# Mutations in a minibinder designed against an Endozoicomonas HicB family antitoxin

Target sequence: MGNIYQDVQKALEEALEFSKGTDTRAIVHNKQRNPKVPTEDYGKQAEATGATIMLFKVGIETPRDSETAYGIIIPALCNDLYTTVSAADTFDEIVPMAREVAQLMMEEMTASGDFDLTTIIRANQQDYRNNPEYADFDQWIEVEIEF

Starting binder sequence: HLSFLERLEIPEDPEDREALIALFRALREIARRMEEEGNNRELSFQFRRVLRDFLRRNPRFREYSLELVEGMNEIMRDEDRERYIEEIIERLQ

The predicted pose of the binder on its target:
């Protein structure tokens, strides 16, 4: 808990710098070499066209024993008003669970007037793997989410 | 539509009820601090951490994870978070 304020301040400063002089890009150059992500259809989309599609960074906490599930967090969809976390019993369920909770959350944000795409884009550009407040998440994947 | 409090199913298993009561008691303490200090990034992080740890350590609640997350968001947006959580705890007891 001790570094949460510093991490949030850093995220805000990075978002501001991106907005000043360059377009904001959700550039994700992961070669899908992240460990053991199932082929649960990262590249497949809903058949709707014209929808917004973005890669979301998803943190995974691997179980240490048979009585613990995988933990899931989507930091771009977490703030003072929203908590976007989930859990899965198996690795194969992580991507579907992350998509489902993310879509639910963005629907709630939209309905409540709290949806801020610019902030979400900036959050998805951060490096959570090296952020000490997210040290419990030992794996990070990117999940395509249509909204 | 129905609020989380109205949708809440009370578990028949006493251990499950105790686990949910423990969750909401922890969340109530954070909500009390939010009321006293104003919500801030540290308190919101603690709120998320409590929920995440609960879901991770209680796999039997995985089927209800979306409902719990939805309920947490309703609590976070409510004008009186502590009172809402107190009503949830009373329903579970």
């Amino acid at each position: 808990m001790g570094n949460i304020y510093q991490d949030v301040q850093k995220a805000l400063e990075e978002a501001l710098e991106f907005s000043k002089g360059t377009d904001t890009r959700a550039i994700v150059h992961n070669k899908q070499r992240n460990p053991k992500v199932p082929t649960e259809d990262y590249g497949k989309q809903a058949e709707a066209t014209g929808a917004t599609i973005m890669l979301f960074k998803v943190g995974i906490e691997t179980p240490r024993d048979s009585e613990t599930a995988y933990g899931i967090i989507i930091p771009a969809l977490c703030n003072d008003l929203y908590t976007t976390v989930s859990a899965a019993d198996t690795f194969d369920e992580i991507v579907p669970m992350a998509r489902e909770v993310a879509q639910l959350m963005m629907e709630e944000m939209t309905a409540s007037g709290d949806f801020d795409l610019t902030t979400i884009i900036r959050a998805n550009q951060q490096d959570y793997r090296n952020n000490p407040e997210y040290a419990d998440f030992d794996q990070w994947i990117e999940v395509e989410i249509e909204f | 539509h129905l609020s989380f409090l109205e949708r809440l199913e009370i578990p028949e298993d006493p251990e499950d009820r105790e686990a949910l009561i423990a969750l909401f008691r922890a969340l109530r303490e954070i909500a009390r601090r939010m009321e006293e200090e104003g919500n801030n990034r540290e308190l919101s992080f603690q709120f998320r951490r409590v929920l995440r740890d609960f879901l991770r350590r209680n796999p039997r609640f995985r089927e209800y994870s979306l409902e719990l997350v939805e309920g947490m968001n309703e609590i976070m947006r409510d004008e009186d978070r502590e009172r809402y959580i107190e009503e949830i705890i009373e329903r579970l007891q």

The target was a HicB family antitoxin of a type II toxin-antitoxin system from Endozoicomonas, and the binder was a 93-residue minibinder. All structures and effects on binding were computational predictions, not measurements.

The site combined hydrophobic target residues, including Leu81, Tyr82, Val85, Val101 and Leu104, with acidic ones, including Glu61, Asp80, Asp89, Glu108 and Asp136. The starting binder engaged it mainly through an arginine-rich helix 2, helix 3 and the loop between them. Each trial mutated the current lead, meaning the best design up to that point.

## Trial 1: L66T+R77V

Relative to the starting design, L66T+R77V was predicted to disfavor complex formation. In binder helix 3, Leu66 had rested against target Glu100 and Val101, while Arg77 had touched target Leu81 and paired with Glu108. The variant could not be placed reliably. Reduced hydrophobic contact or the missing charge could have been responsible.

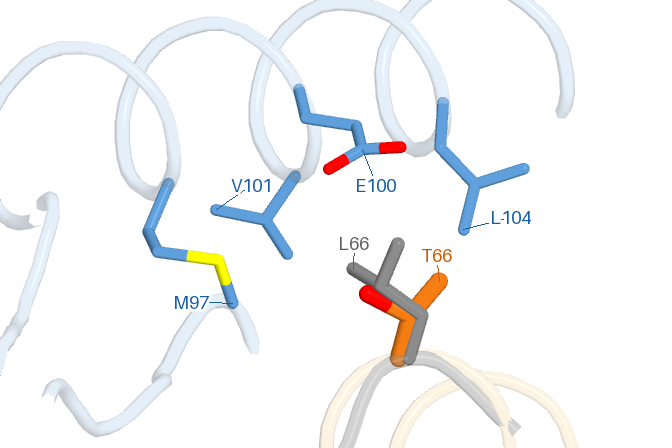
L66T overlaid on the earlier pose near target Met97, Glu100, Val101 and Leu104, with the old side chain gray, the new one orange and target residues blue. The close-ups each come from a single predicted structure, whose polar contacts are dashed; the text counts only contacts that most of the models share.

## Trial 2: R56L+R77H

After R56L+R77H, the binder was expected to bind more loosely. Arg56 in binder helix 2 had formed a salt bridge with target Glu61 and a hydrogen bond to the Thr62 backbone, neither of which a leucine side chain can make. Binder Arg77 had paired with target Glu108. No dependable pose emerged, and the two effects were not separated.

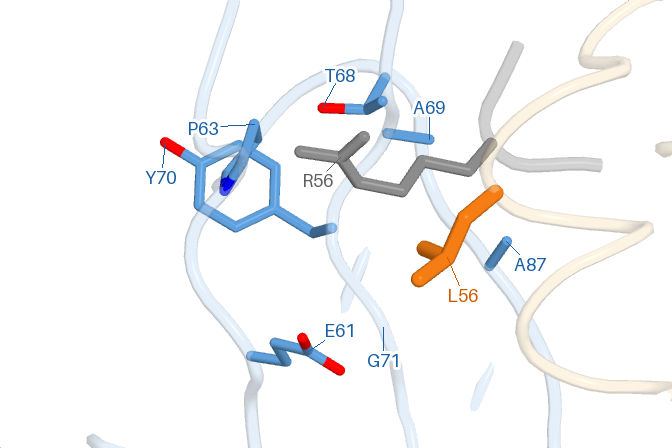
R56L with target Glu61, Pro63, Thr68, Ala69 and Tyr70.

## Trial 3: E42S+N73D

The binder carrying E42S+N73D underperformed the current lead in modelled binding. Glu42 in binder helix 2 had hydrogen-bonded to target Tyr5, and Asn73 in helix 3 to target Glu108 and the Thr83 backbone. The new contacts were uncertain. An aspartate near Glu108 could be repelled, although the change at position 42 may also have mattered.

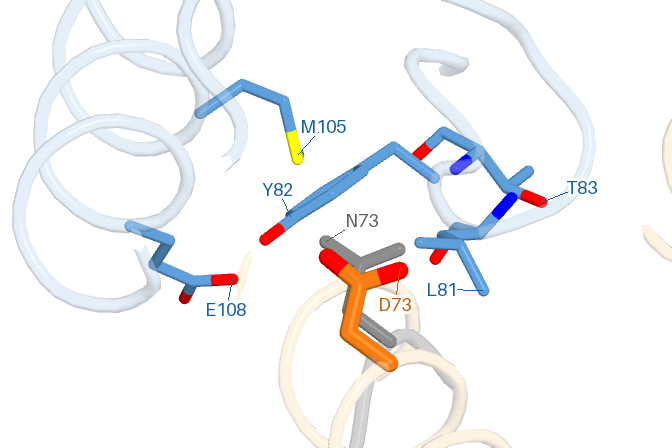
N73D overlaid on the earlier pose, with target Tyr82, Thr83, Met105 and Glu108.

## Trial 4: Q46W

In comparison to the current lead, the Q46W binder showed a predicted loss of affinity. Gln46 in binder helix 2 had made no persistent target contact, and the tryptophan variant had no well-defined pose. The contacts therefore did not explain the loss.

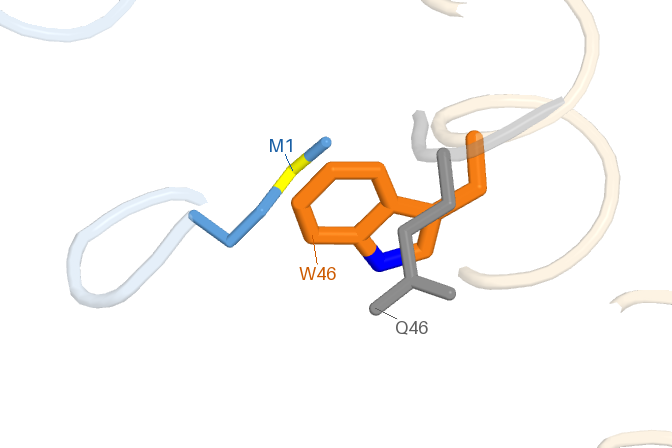
Q46W overlaid on the earlier pose, with target Met1.

## Trial 5: R62V

Relative to the current lead, R62V appeared to disfavor the computed complex. Arg62, in the binder loop between helices 2 and 3, had formed salt bridges with target Asp89 and Glu93. Although the variant's placement was unresolved, a short, neutral valine cannot form such pairs, which plausibly accounted for the loss.

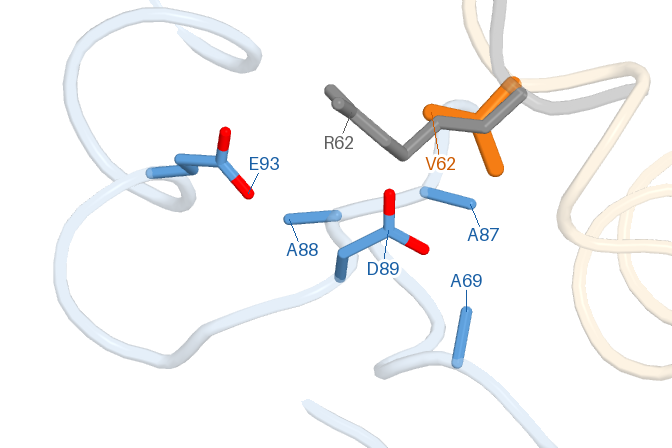
R62V with target Ala69, Ala88, Asp89 and Glu93.

## Trial 6: R62K+M76K

After R62K+M76K, binding was predicted to be weaker. Lysine kept the charge with which binder Arg62 had engaged target Asp89 and Glu93, but not its geometry. In binder helix 3, a charge replaced Met76, which had lain against target Asp80, Leu81 and Tyr82. Either mutation could have been costly, and no reliable pose was available to distinguish them.

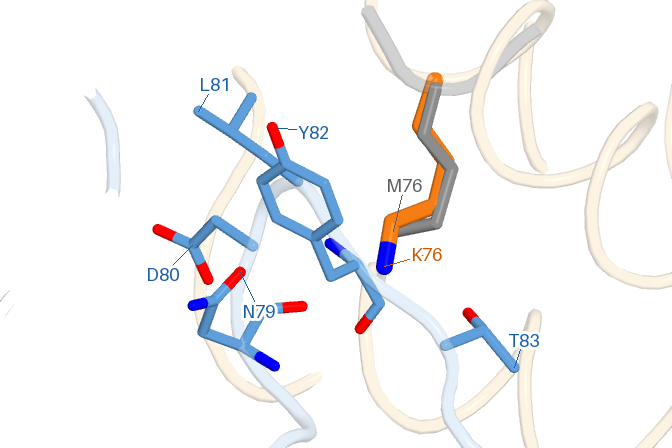
M76K overlaid on the earlier pose, with target Asp80, Leu81 and Tyr82.

## Trial 7: L66F

The binder carrying L66F roughly matched the current lead in predicted binding and was not retained. Binder Leu66 had contacted target Glu100 and Val101, but the phenylalanine's contacts could not be assigned. The result suggested tolerance for another large hydrophobic side chain here.

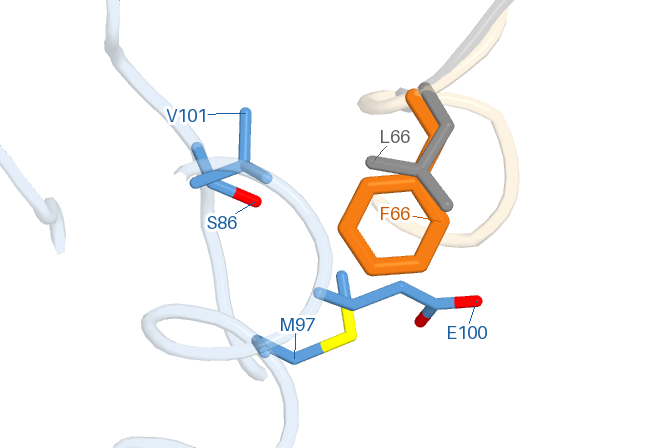
L66F overlaid on the earlier pose, with target Ser86, Met97, Glu100 and Val101.

## Trial 8: V69D

Compared with the current lead, the V69D binder showed a loss of computed affinity. Val69 in binder helix 3 had sat against target Val85, whereas the variant lacked a trustworthy pose. Burying a carboxylate against a nonpolar surface was probably unfavorable. The starting design remained the current lead.

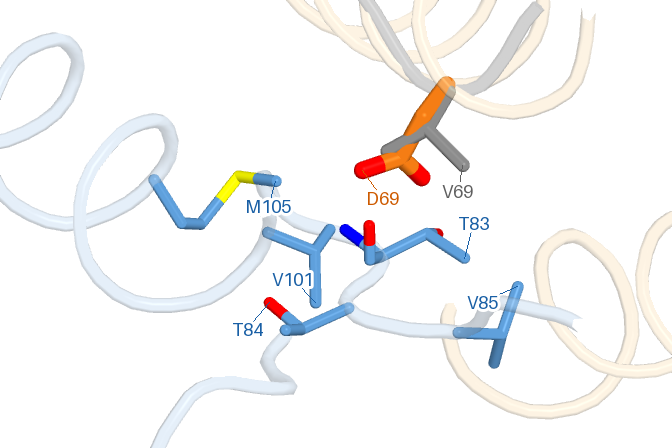
V69D overlaid on the earlier pose, with target Thr83, Val85, Val101 and Met105.

## Trial 9: S44N

Relative to the current lead, S44N was predicted to favor complex formation strongly, and it was carried forward. Ser44 in binder helix 2 had hydrogen-bonded to target Asp80, whereas the larger asparagine packed against it. Farther along the helix, binder Arg52 gained contact with target Gly71. Binder Arg56 switched a hydrogen bond from the backbone of target Thr62 to that of Ala69, leaving Thr68 and the similarly charged Arg64. This rearrangement may have helped, since the local change alone did not explain so large a gain.

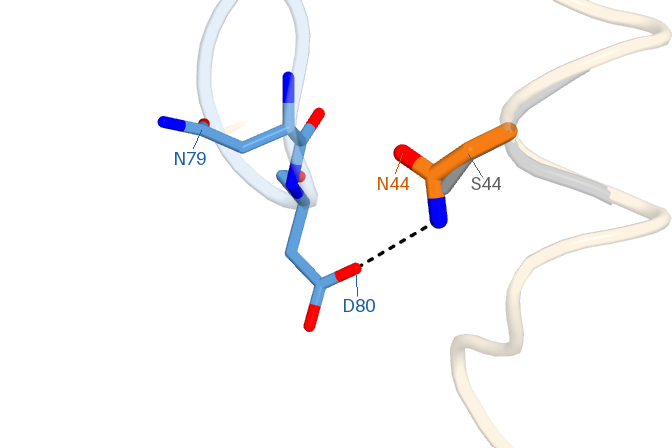
S44N with target Asn79 and Asp80, with the old binder overlaid on the new pose.

## Trial 10: R77H

After R77H, the binder was expected to bind much more tightly, and it became the current lead. In the S44N design, Arg77 of helix 3 had contacted only target Leu81. Histidine kept that contact, lay against target Tyr82 and hydrogen-bonded to Tyr82 and Asp114. Its compact, polar ring apparently suited this partly aromatic patch. This made R56L the likelier cause of the loss in trial 2, although that trial had lacked S44N.

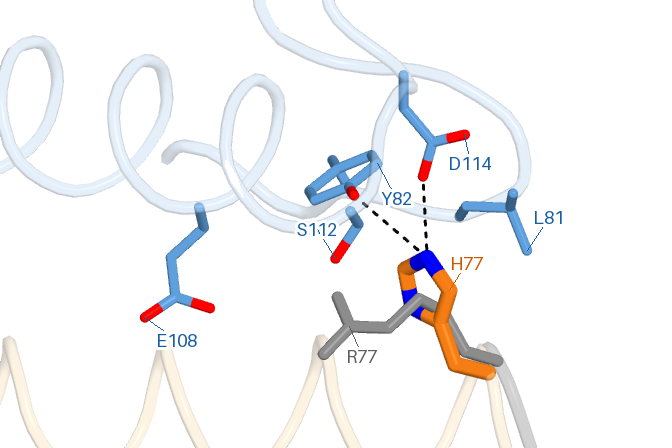
R77H with target Leu81, Tyr82, Glu108, Ser112 and Asp114.

## Trial 11: I30Q

The binder carrying I30Q fell far short of the current lead in modelled binding. Ile30 in binder helix 1 had only grazed target Tyr5, and glutamine made no lasting contact. The pose shifted: binder Asn39, Phe45 and Arg52 lost interactions with target Asp80, Tyr134 and Gly71, respectively, while binder Arg56 regained target Thr68. Isoleucine may have supported the interface indirectly through the binder's own hydrophobic packing.

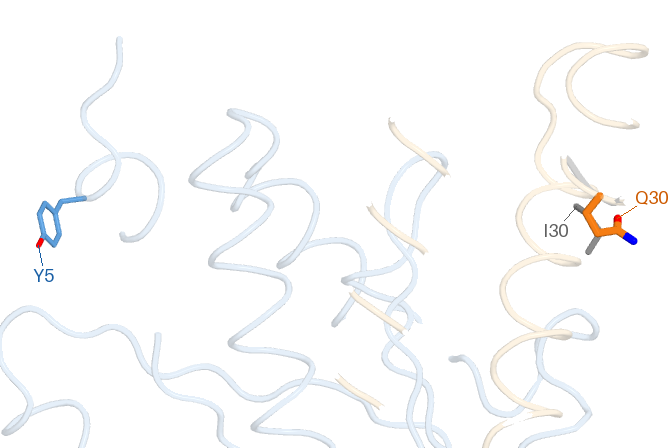
I30Q with target Tyr5.

## Trial 12: A26R

In comparison to the current lead, the A26R binder showed essentially no change in predicted affinity and was not kept. Ala26 in binder helix 1 had touched target Val8, whereas arginine found no stable partner. The pose moved, and binder Arg57 lost contact with target Thr68. Neither contact seemed essential.

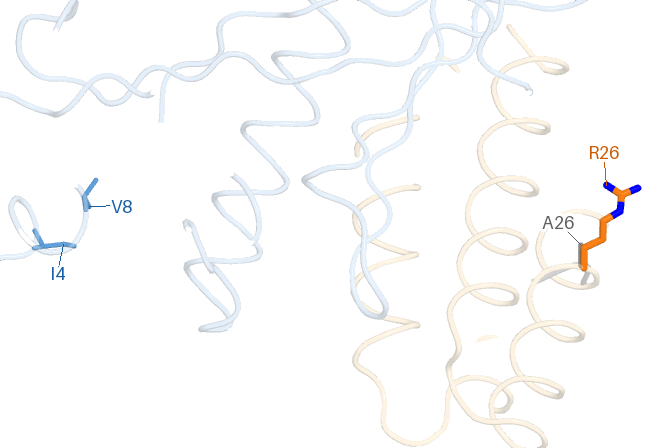
A26R with target Ile4 and Val8.

## Trial 13: N44Q+R57W

Relative to the current lead, N44Q+R57W left modelled complex formation about the same and was not adopted. In binder helix 2, Gln44 lay against target Asp80 as asparagine had. Trp57 preserved the arginine's contact with target Thr68 and also reached Leu16. Both mutations may have been tolerated, or their effects may have cancelled.

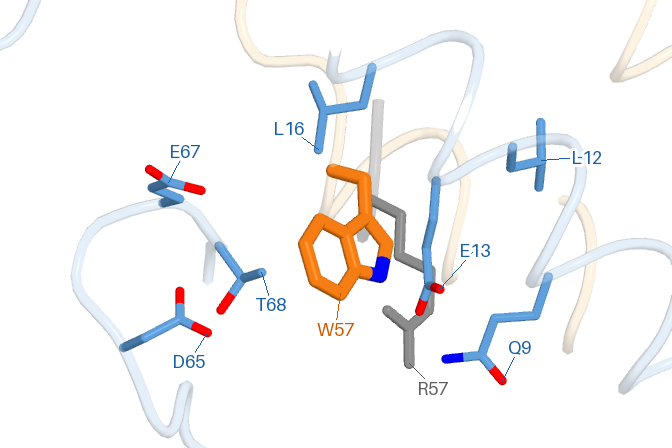
R57W with target Leu12, Leu16, Glu67 and Thr68.

## Trial 14: F54I

After F54I, the binder was predicted to bind far more loosely. Phe54 in binder helix 2 had only brushed target Leu12, whereas isoleucine packed against target Val8 and Ala11. Contact with target Thr68 passed from binder Arg57 to Arg56. These changes did not readily explain the loss, and the aromatic ring may instead have stabilized the binder's fold.

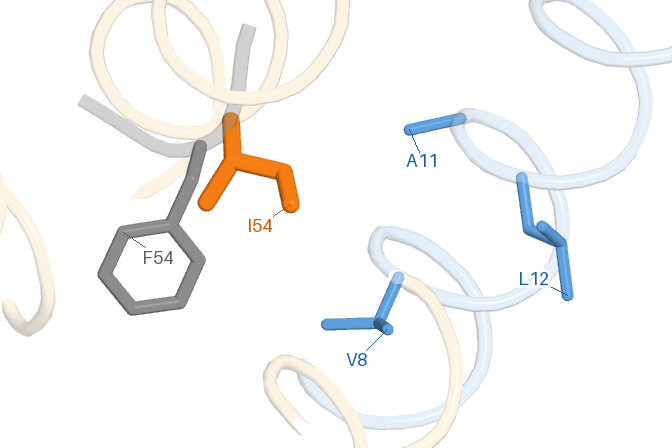
F54I with target Val8, Ala11 and Leu12.

## Trial 15: N44A

The binder carrying N44A greatly underperformed the current lead in computed binding. Alanine still touched target Asp80, as asparagine had, but neighboring binder Phe45 lost contact with target Tyr134. Serine had also been far inferior to asparagine, while glutamine seemed acceptable alongside R57W. The position thus appeared to prefer an amide to a small side chain.

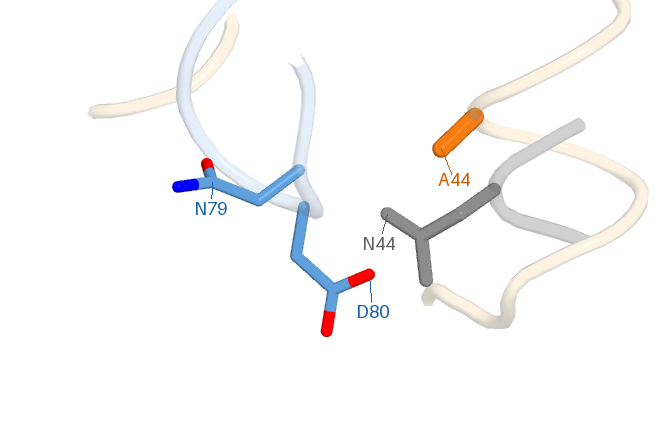
N44A with target Asn79 and Asp80.

## Trial 16: F47R+R52M

Compared with the current lead, the F47R+R52M binder showed a gain in predicted affinity, and both helix 2 mutations were kept. Binder Phe47 had made only marginal contact with target Tyr5 and Thr83, whereas arginine hydrogen-bonded to Thr83 and the Asn79 backbone. Binder Met52 gave up salt bridges with target Glu61 and Asp136, but retained contact with Gly71, Val85 and Phe137 and added Ile72.

The pose also shifted. Binder Asn39 moved its hydrogen bond from the backbone of target Asp80 to the side chain, and binder Asn44 exchanged packing for a hydrogen bond to the same residue. Binder Phe45 lost contact with target Glu133. Arginine plausibly suited its polar partners and methionine its largely nonpolar ones, but neither mutation was tested alone.

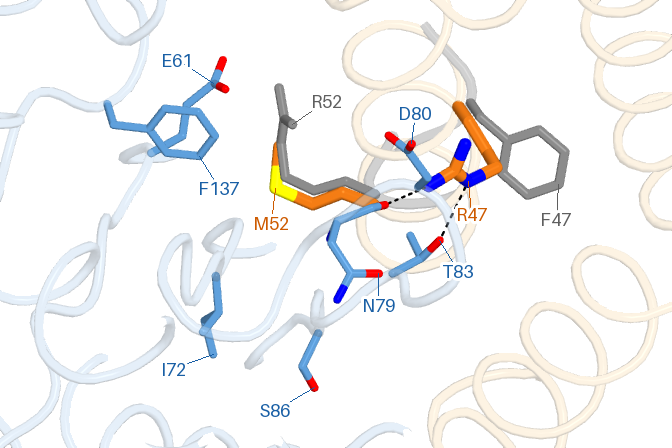
F47R+R52M with target Glu61, Ile72, Asn79, Asp80, Thr83 and Phe137.

## The S44N+F47R+R52M+R77H design

Final binder sequence: HLSFLERLEIPEDPEDREALIALFRALREIARRMEEEGNNRELNFQRRRVLMDFLRRNPRFREYSLELVEGMNEIMHDEDRERYIEEIIERLQ

The best design overall carried S44N+F47R+R52M+R77H and was predicted to bind far better than the starting design.

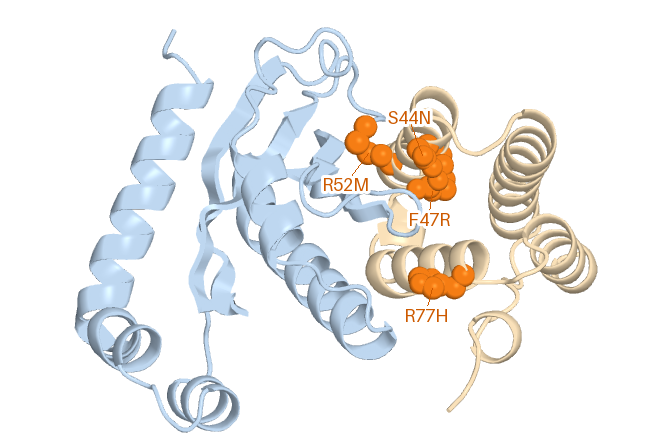
The whole final complex, with the target pale blue, the binder pale orange and side chains that differ from the start as orange spheres.

## What the predictions favored

Along binder helix 2, the predictions favored an amide at position 44, which joined Asn39 of the preceding loop in engaging target Asp80. They also favored a long hydrogen-bond donor at position 47 together with a flexible hydrophobic residue at 52, facing target Val85 and Phe137. Binder arginines complemented the target's acids: Arg41 paired with Glu133, Arg49 with Glu61 and Asp136, Arg56 with Glu61, and loop residue Arg62 with Asp89. Of these, only Arg62 was tested alone.

On binder helix 3, the preferred arrangement placed histidine at position 77 beside target Tyr82 and Asp114. It retained hydrophobic residues at 66, 69 and 76 and a neutral amide at 73, although the evidence for 73 and 76 came only from paired mutations.

The predictions argued against a small residue at binder position 44, tryptophan at 46, valine at 62 and an acid at 69. They also favored preserving binder Ile30 and Phe54, whose tested replacements were very costly even though the original side chains scarcely reached the target.